# Side-chain swaps in a nanobody against a *Micromonospora* monooxygenase

Target, an antibiotic biosynthesis monooxygenase from *Micromonospora*: MLTLVAIVEFPTGAESDGQRYEDDVLALLGRHGGELERRLRSTAGRSEVHVIRFADRAGYESFLVDPQRAALRTALGEAAPTTRVIEVHEV

Starting nanobody: EVQLVESGGGVVQPGGSLRLSCVASRIKKPPKTFAWYRQTPGNQRDWLATITRGGFEDYADSVKGRFTVSRDNAKNTVYLQMNSLRPEDTALYYCRDANERYWGQGTLVTVSS

Modelled complex:
Amino acid sequence: MLTLVAIVEFPTGAESDGQRYEDDVLALLGRHGGELERRLRSTAGRSEVHVIRFADRAGYESFLVDPQRAALRTALGEAAPTTRVIEVHEV
Amino acid sequence: EVQLVESGGGVVQPGGSLRLSCVASRIKKPPKTFAWYRQTPGNQRDWLATITRGGFEDYADSVKGRFTVSRDNAKNTVYLQMNSLRPEDTALYYCRDANERYWGQGTLVTVSS
Repeated sequence: MLTLVAIVEFPTGAESDGQRYEDDVLALLGRHGGELERRLRSTAGRSEVHVIRFADRAGYESFLVDPQRAALRTALGEAAPTTRVIEVHEV
Repeated sequence: EVQLVESGGGVVQPGGSLRLSCVASRIKKPPKTFAWYRQTPGNQRDWLATITRGGFEDYADSVKGRFTVSRDNAKNTVYLQMNSLRPEDTALYYCRDANERYWGQGTLVTVSS
């Protein structure tokens, strides 16, 4: 079991496009054994925090290289959000 | 509070078809992404298909080409069209808001002669 926190930042003015992109990317989790546990959006709408679980690291790695994920990001171009990922565990 | 209700299950013969529905009700925030899962007794739920608000679709290999997901945003409803059904498709079928942790009660599909 692998648990990740993704901190997502949208470029100014691209919040709606970035949010739609994240909808589409998160939809790919299931094919890689991943599941969205929680999705939070900052009050101003410029950031999101995603808590994601994967059955194993191989699933996370296959998600990272998924050609569909890459195509979605390319289609978004300069409006693509930046993402910082932190591996976490309960304490 | 229940926000997603599955329906359309039943008993069909191998090779038959069914159309499942999932209606979102009592929702402050409309679901952005719907997913279908199925479960047999003693097993974890298996992901089958996902559809986003923008129309992006993805399918598990086991059902690709036989199942089609679609949505009617005006009715907050998602559908799963299941064709060429096989006995191994017998399961309890759930829809889910992919951005939430809630599970409904499911709708039973039985494929047998």

Residues are numbered sequentially along each chain, not by an antibody scheme. All structures and all gains or losses in binding described here were computed rather than measured.

The target site combined helical residues, including Asp23, Ala27, Leu28 and Arg31, with a strand running from Glu35 to Arg39. In the starting nanobody, Thr33 (CDR1) and Thr50 (CDR2) rested on target Ala27, and framework Trp47 lay against target Gly30 and Arg31. CDR2 formed salt bridges from Arg53 to target Asp23 and from Asp58 to target Arg31. In CDR3, Arg96 paired with target Glu35 and hydrogen-bonded to the backbone of target Leu36.

Each candidate carried several swaps made on the template, the best design up to that point. Swapped residues always belong to the nanobody.

## Lys32Asn, Thr33Tyr, Thr50Asn and Asn99Glu

This candidate was predicted to weaken binding, and the starting design remained the template. No reliable complex emerged. Tyrosine may have been too bulky for threonine's place against target Ala27, and Glu99 replaced a hydrogen-bond partner of target Arg39 with an acid in an already acidic site.

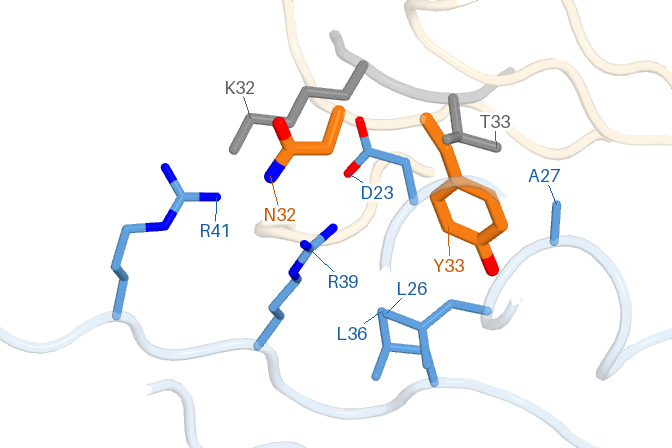
Lys32Asn and Thr33Tyr near target Asp23, Ala27 and Arg39, with old side chains gray, new ones orange and target residues blue. Here and below, any dashes link polar atoms that lie close in one sampled model; the text goes by what most predictions agree on, which may be fewer bonds.

## Thr50Leu, Asn99Ser and Glu100Gln

Predicted affinity rose sharply, and this candidate became the template. Leu50 reached target Leu28 and the Arg31 side chain, plausibly offering more hydrophobic contact than threonine had at Ala27. Ser99 nestled against target Asp23 and made a backbone hydrogen bond with Arg39, while Gln100 only grazed the strand. Nanobody Lys32 also left the like-charged target Arg39 and Arg41. No single swap could be credited.

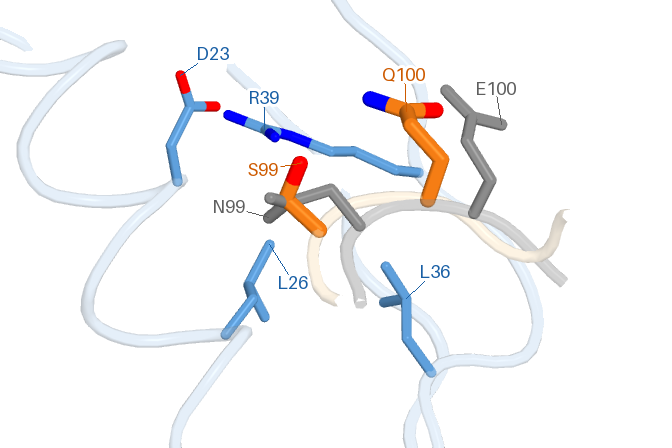
Asn99Ser and Glu100Gln beside target Asp23, Leu36 and Arg39, with the old binder overlaid on the new pose.

## Phe34Met, Leu50Phe, Glu57Thr and Arg101Ala

Together these swaps were predicted to strengthen binding, and all four were carried forward. Arg101 had pressed against target Arg38, so alanine probably relieved repulsion while fitting against target Leu36, Glu37 and Arg38. Phe50 kept leucine's partners, and positions 34 and 57 made no steady contact before or after. Nanobody Arg45 and Trp103 newly engaged target Glu35.

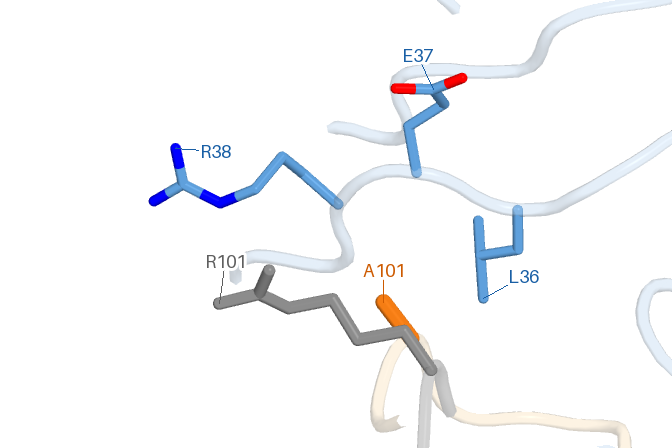
Arg101Ala beside target Leu36, Glu37 and Arg38.

## Pro30Gly, Pro31Arg and Gly54Tyr

Computed binding went down, and the template was kept. None of these CDR1 and CDR2 positions touched the target steadily, before or after, so direct contacts explained little. Removing two prolines may have loosened CDR1, and nanobody Arg53 came near the like charge of target Arg20.

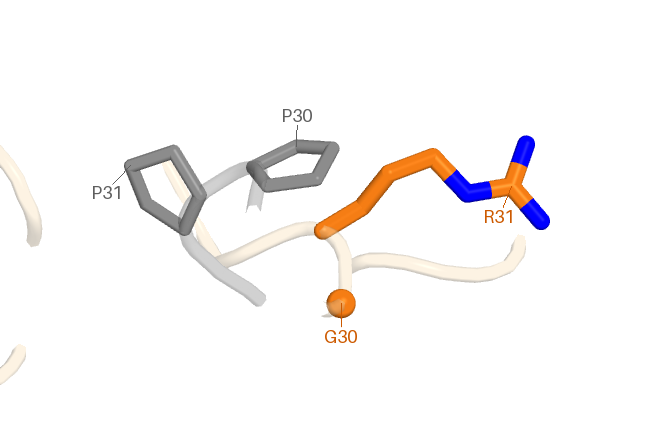
Pro30Gly and Pro31Arg, with the old binder overlaid on the new pose and no target residue close enough to draw.

## Lys32His, Phe50Tyr, Ser99Thr and Ala101Tyr

This set was predicted to destabilize the complex severely and was discarded. No dependable pose was found. Tyr50 added a hydroxyl to a ring that had lain against target Leu28, while Thr99 and Tyr101 enlarged two small CDR3 residues at the strand. Crowding may have outweighed any relief from removing Lys32 near target Arg20.

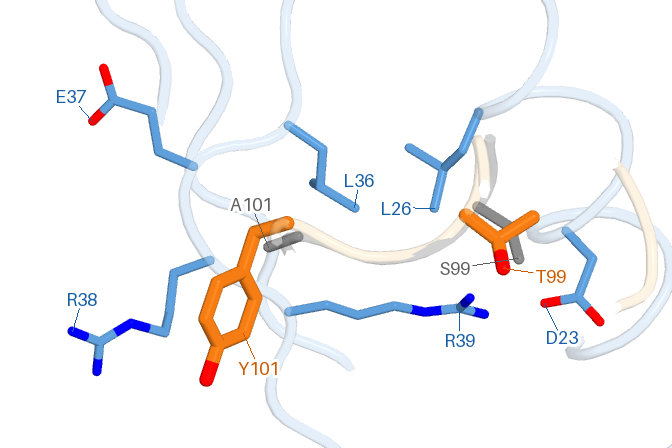
Ala101Tyr and Ser99Thr near target Asp23 and the strand from Leu36 to Arg39.

## Phe50Leu, Asp58Asn, Arg96Asp and Ala101Asp

Predicted affinity fell steeply, leaving the template unchanged. The candidate had no credible docking arrangement. Asn58 lacked the charge for the salt bridge to target Arg31, and Asp96 could not donate arginine's hydrogen bond to the target Leu36 backbone. Both new aspartates also risked repulsion from target Glu35 and Glu37.

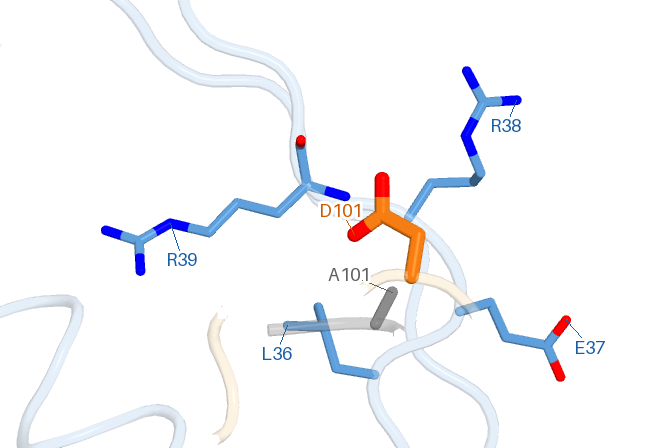
Ala101Asp near target Leu36, Glu37 and Arg38, with the variant overlaid on the earlier pose.

## Thr33Phe, Arg96Ile, Ala98Leu and Ala101Tyr

The combination was predicted to be very harmful and was dropped. Its position on the target was unresolved. Thr33 and Ala98 had both touched target Ala27, where their larger replacements may have held the surfaces apart. Ile96 removed a hydrogen-bond donor, and Tyr101 added bulk at the strand.

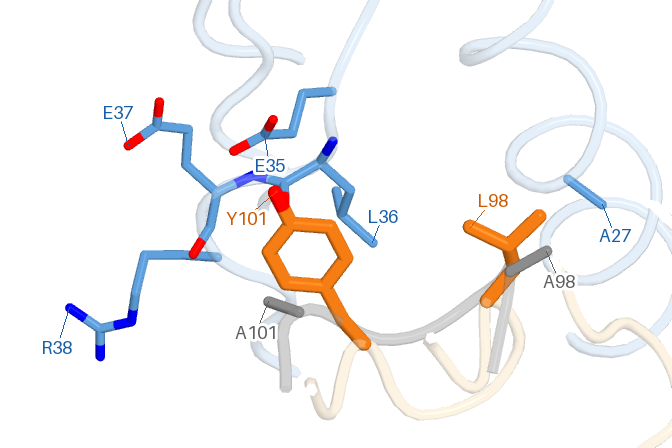
Ala101Tyr and Ala98Leu near target Ala27 and Glu35 to Arg38, with the variant overlaid on the earlier pose.

## Lys32Val, Phe50Val and Ser99Val

Computed binding dropped substantially, so the valines were not retained. The nanobody shifted on the target. Val32 gained contact with target Asp23, but Val50 touched Ala27 instead of Leu28 and Arg31. Val99 lost the backbone hydrogen bond with target Arg39, and nanobody Ala98 left target Ala27, suggesting that CDR3 no longer sat as closely.

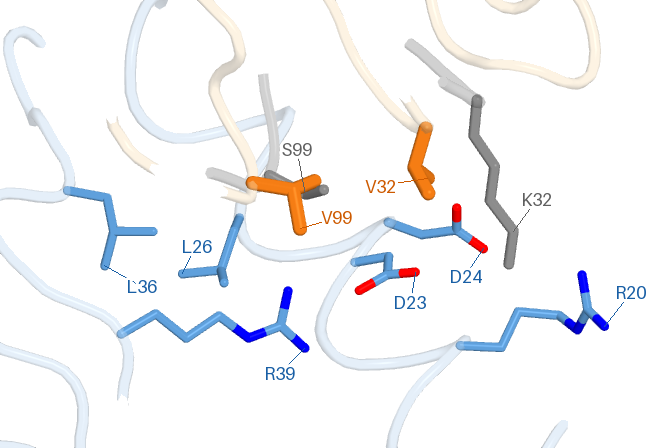
Ser99Val and Lys32Val near target Arg20, Asp23 and Arg39.

## Thr33Ala, Phe50Thr, Ala98Val and Ser99Asn

These swaps were predicted to weaken binding greatly, and the template stood. Ala33 and Thr50 only brushed target Ala27, with position 50 losing target Leu28 and Arg31. Val98 still touched target Ala27, while Asn99 exchanged the bond with target Arg39 for one to the Asp23 backbone. Thinner packing and a lost link to the strand were plausible causes.

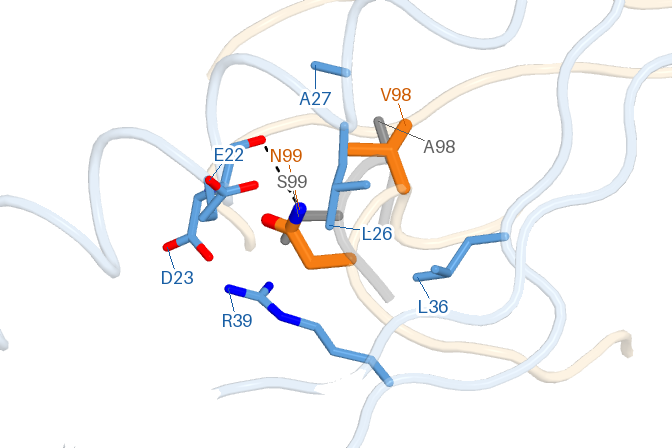
Ser99Asn and Ala98Val near target Asp23, Ala27 and Arg39.

## Phe56Leu, Asp58His, Ser99Gly and Gln100Asp

A large fall in predicted affinity ruled this candidate out. No convincing complex formed in the model. His58 gave up the charge pairing with target Arg31, while Gly99 removed the side chain touching target Asp23 and may have made CDR3 too flexible. Phe56 and Gln100 had made only marginal contacts.

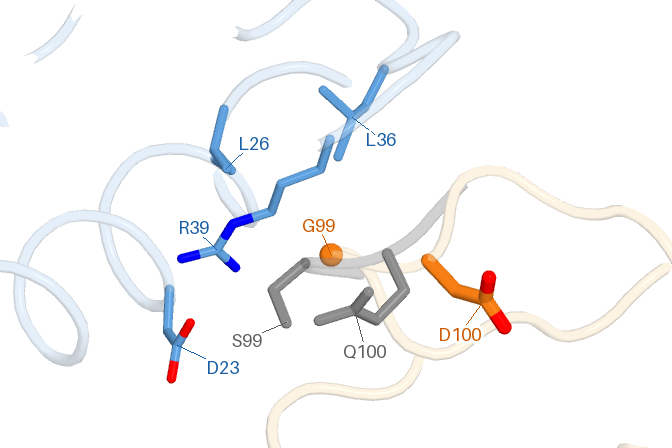
Ser99Gly and Gln100Asp near target Asp23, Leu36 and Arg39, with the variant overlaid on the earlier pose.

## Phe50Leu, Asp58Phe, Arg96Glu and Ser99Asn

The candidate was predicted to destabilize the complex markedly and was set aside. Its pose was uncertain. Leucine had already served at position 50, so suspicion fell on the other swaps: Phe58 could not form a salt bridge with target Arg31, Glu96 reversed a charge near target Glu35, and Asn99 enlarged a close-fitting serine.

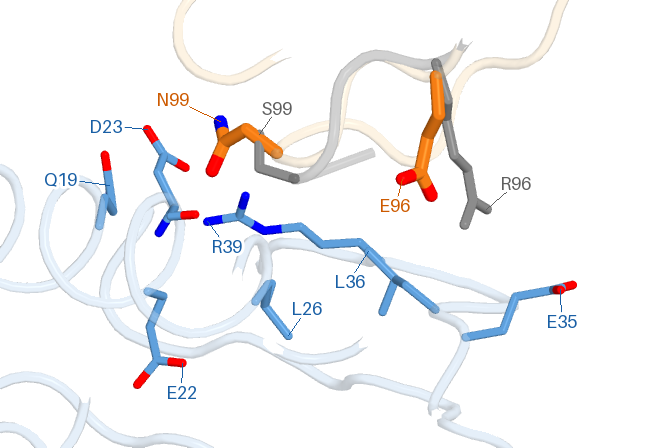
Ser99Asn and Arg96Glu near target Asp23, Glu35, Leu36 and Arg39, with the variant overlaid on the earlier pose.

## Lys32Ser, Ala98Val, Ser99Leu and Gln100Arg

Computed binding went far down, and none of these swaps was kept. The nanobody could not be placed with confidence. Three consecutive CDR3 residues had grown, possibly crowding target Ala27 and Asp23, and Arg100 introduced a positive charge near target Arg39.

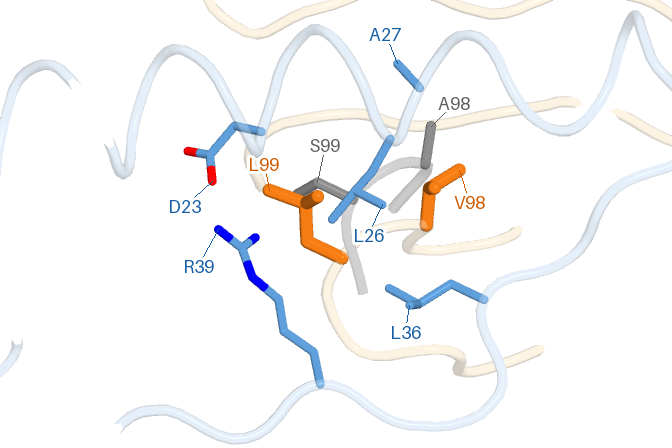
Ser99Leu and Ala98Val near target Asp23, Ala27 and Arg39.

## Phe50Leu, Phe56Trp and Arg96Glu

This trio was predicted to be strongly harmful, so the template stayed. Again there was no trustworthy pose. Trp56 enlarged a ring that had just reached target Gln68, but the charge reversal was a likelier problem. Like the earlier aspartate and isoleucine, Glu96 could not donate a side-chain hydrogen bond to the backbone of target Leu36.

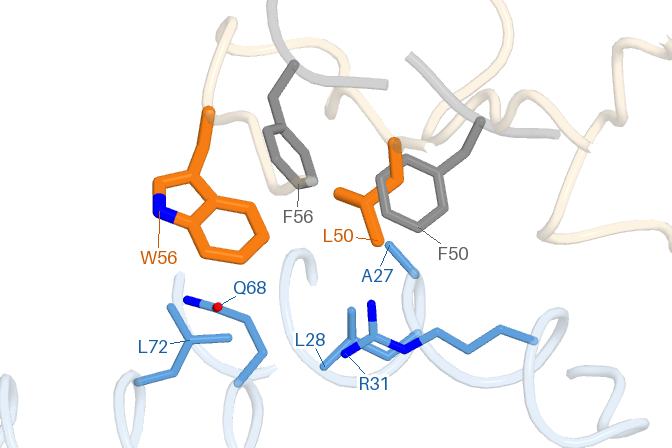
Phe50Leu and Phe56Trp near target Leu28, Arg31 and Gln68.

## Lys32Arg, Ala98Leu and Ser99Arg

Predicted affinity fell heavily, and the candidate was rejected. No binding mode could be assigned. Arg32 preserved a positive charge near target Arg20. Although Arg99 might have paired with target Asp23, it also brought bulk and like charge toward target Arg39, and Leu98 probably needed more room than alanine's close fit allowed.

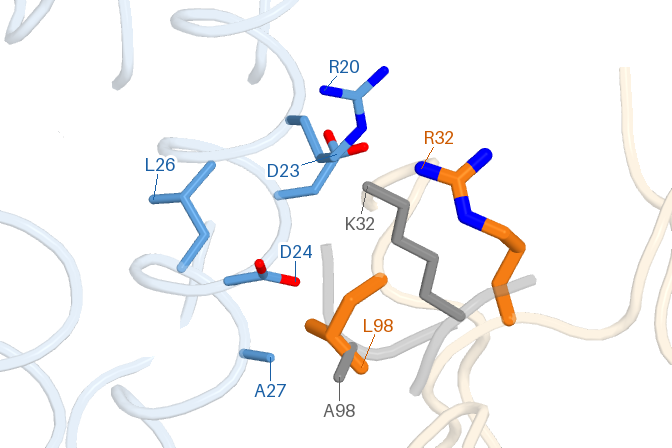
Ala98Leu and Lys32Arg near target Arg20, Asp23 and Ala27, with the variant overlaid on the earlier pose.

## Phe50Ile, Phe56Tyr, Asp58Tyr and Ser99Val

These swaps were predicted to weaken binding considerably and were not adopted. The modelled pose was unreliable. Tyr58 removed the acidic partner of target Arg31, and Val99 replaced the small serine against target Asp23. Isoleucine, branched close to its backbone, may also have fitted target Leu28 less well than phenylalanine.

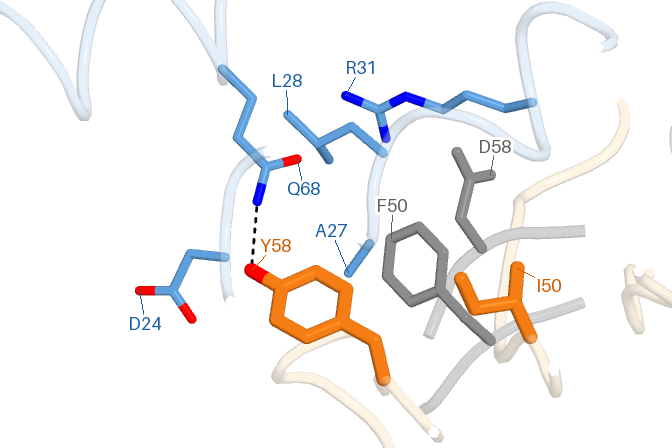
Phe50Ile and Asp58Tyr near target Ala27, Leu28 and Arg31.

## Pro31Arg, Thr33Ser, Phe50Leu and Gly54Tyr

Computed binding went up, making this candidate the template. Tyr54 lay against target Asp24 and Leu72 and hydrogen-bonded to Gln68, while nanobody Arg53 gained a salt bridge to target Asp24. Leu50 now touched target Ala27, Ser33 made only light contact, and nanobody Arg31 made no steady contact. Nanobody Arg45 lost its bridge to target Glu35.

Pro31Arg and Gly54Tyr had earlier accompanied Pro30Gly in a candidate where tyrosine missed the target. Keeping Pro30, or shrinking residues 33 and 50, may have let the ring settle into place.

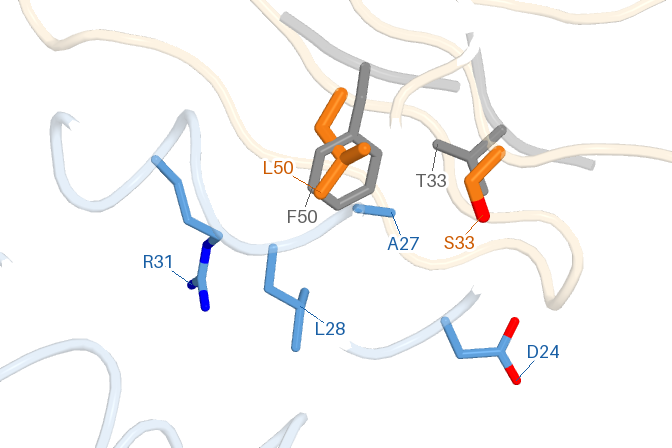
Phe50Leu and Thr33Ser near target Asp24, Ala27, Leu28 and Arg31.

## Phe56His, Ala98Ile and Ser99Ile

This candidate was predicted to destabilize the complex greatly and did not replace the template. It yielded no well-defined pose. Phe56 now lay against target Arg31 and Gln68, where histidine offered a smaller, more polar ring. The isoleucines probably overfilled the spaces beside target Ala27 and Asp23.

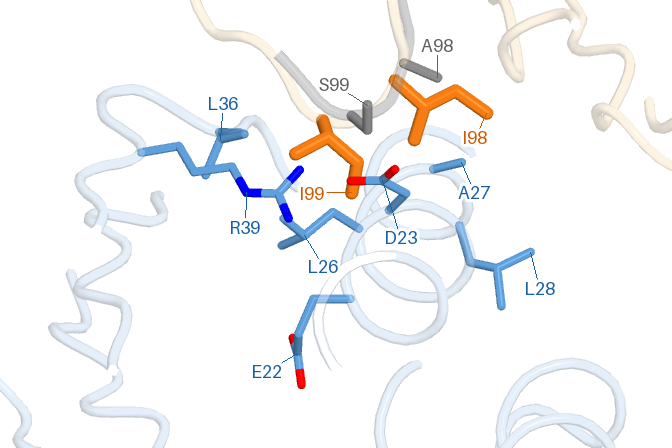
Ser99Ile and Ala98Ile near target Asp23, Ala27 and Arg39, with the variant overlaid on the earlier pose.

## Leu50Val, Arg53Gly, Tyr54Gln and Ala101Leu

Predicted affinity fell, and the template was retained. Gly53 escaped the like charge of target Arg20 but exchanged the Asp24 salt bridge for a backbone hydrogen bond. Gln54 scarcely touched target Asp24 and Leu72 and lost the bond to Gln68. Val50 stayed on target Ala27, and Leu101 added contact with target Arg38, so the CDR2 losses seemed the likelier cause.

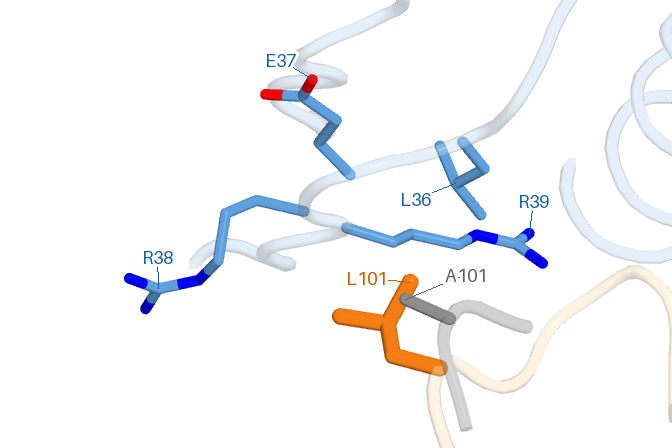
Ala101Leu beside target Leu36, Glu37, Arg38 and Arg39.

## The resulting design

The best design came from the candidate with Pro31Arg, Thr33Ser, Phe50Leu and Gly54Tyr. Its interface was modelled with confidence, and its predicted binding was far stronger than that of the starting nanobody.

Final nanobody: EVQLVESGGGVVQPGGSLRLSCVASRIKKPRKSMAWYRQTPGNQRDWLALITRYGFTDYADSVKGRFTVSRDNAKNTVYLQMNSLRPEDTALYYCRDASQAYWGQGTLVTVSS

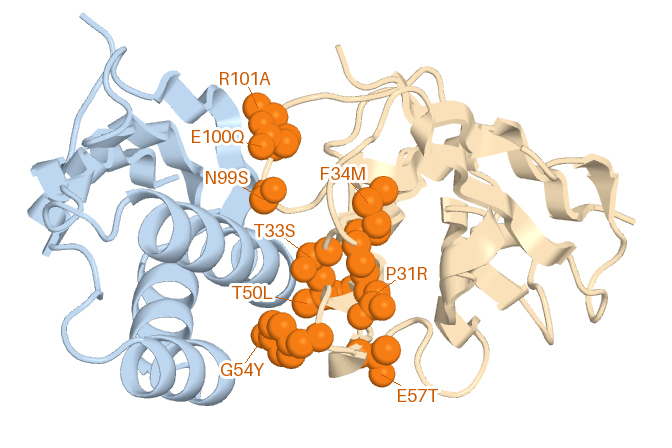
The final complex, with the target pale blue, the binder pale orange and side chains that differ from the start as orange spheres.

## What this target wants from a binder

Because swaps came in groups, these preferences are inferences. Along the target's helices, the predictions favored leucine or phenylalanine at nanobody position 50, over target Ala27 and Leu28, with nanobody Trp47 and Phe56 flanking target Arg31. They favored Asp58 opposite that arginine, Arg53 opposite target Asp24, and Tyr54 where it could reach target Gln68 and Leu72.

In CDR3, the predictions favored Arg96 as a donor to the target Leu36 backbone, together with small residues that let the loop lie close: Ala98 on target Ala27, Ser99 between target Asp23 and Arg39, and Ala101 against the strand.

They disfavored enlarging Ala98, replacing Ser99, removing the charge of Asp58 or Arg96, and placing an aromatic ring at position 33 or arginine, aspartate or tyrosine at 101.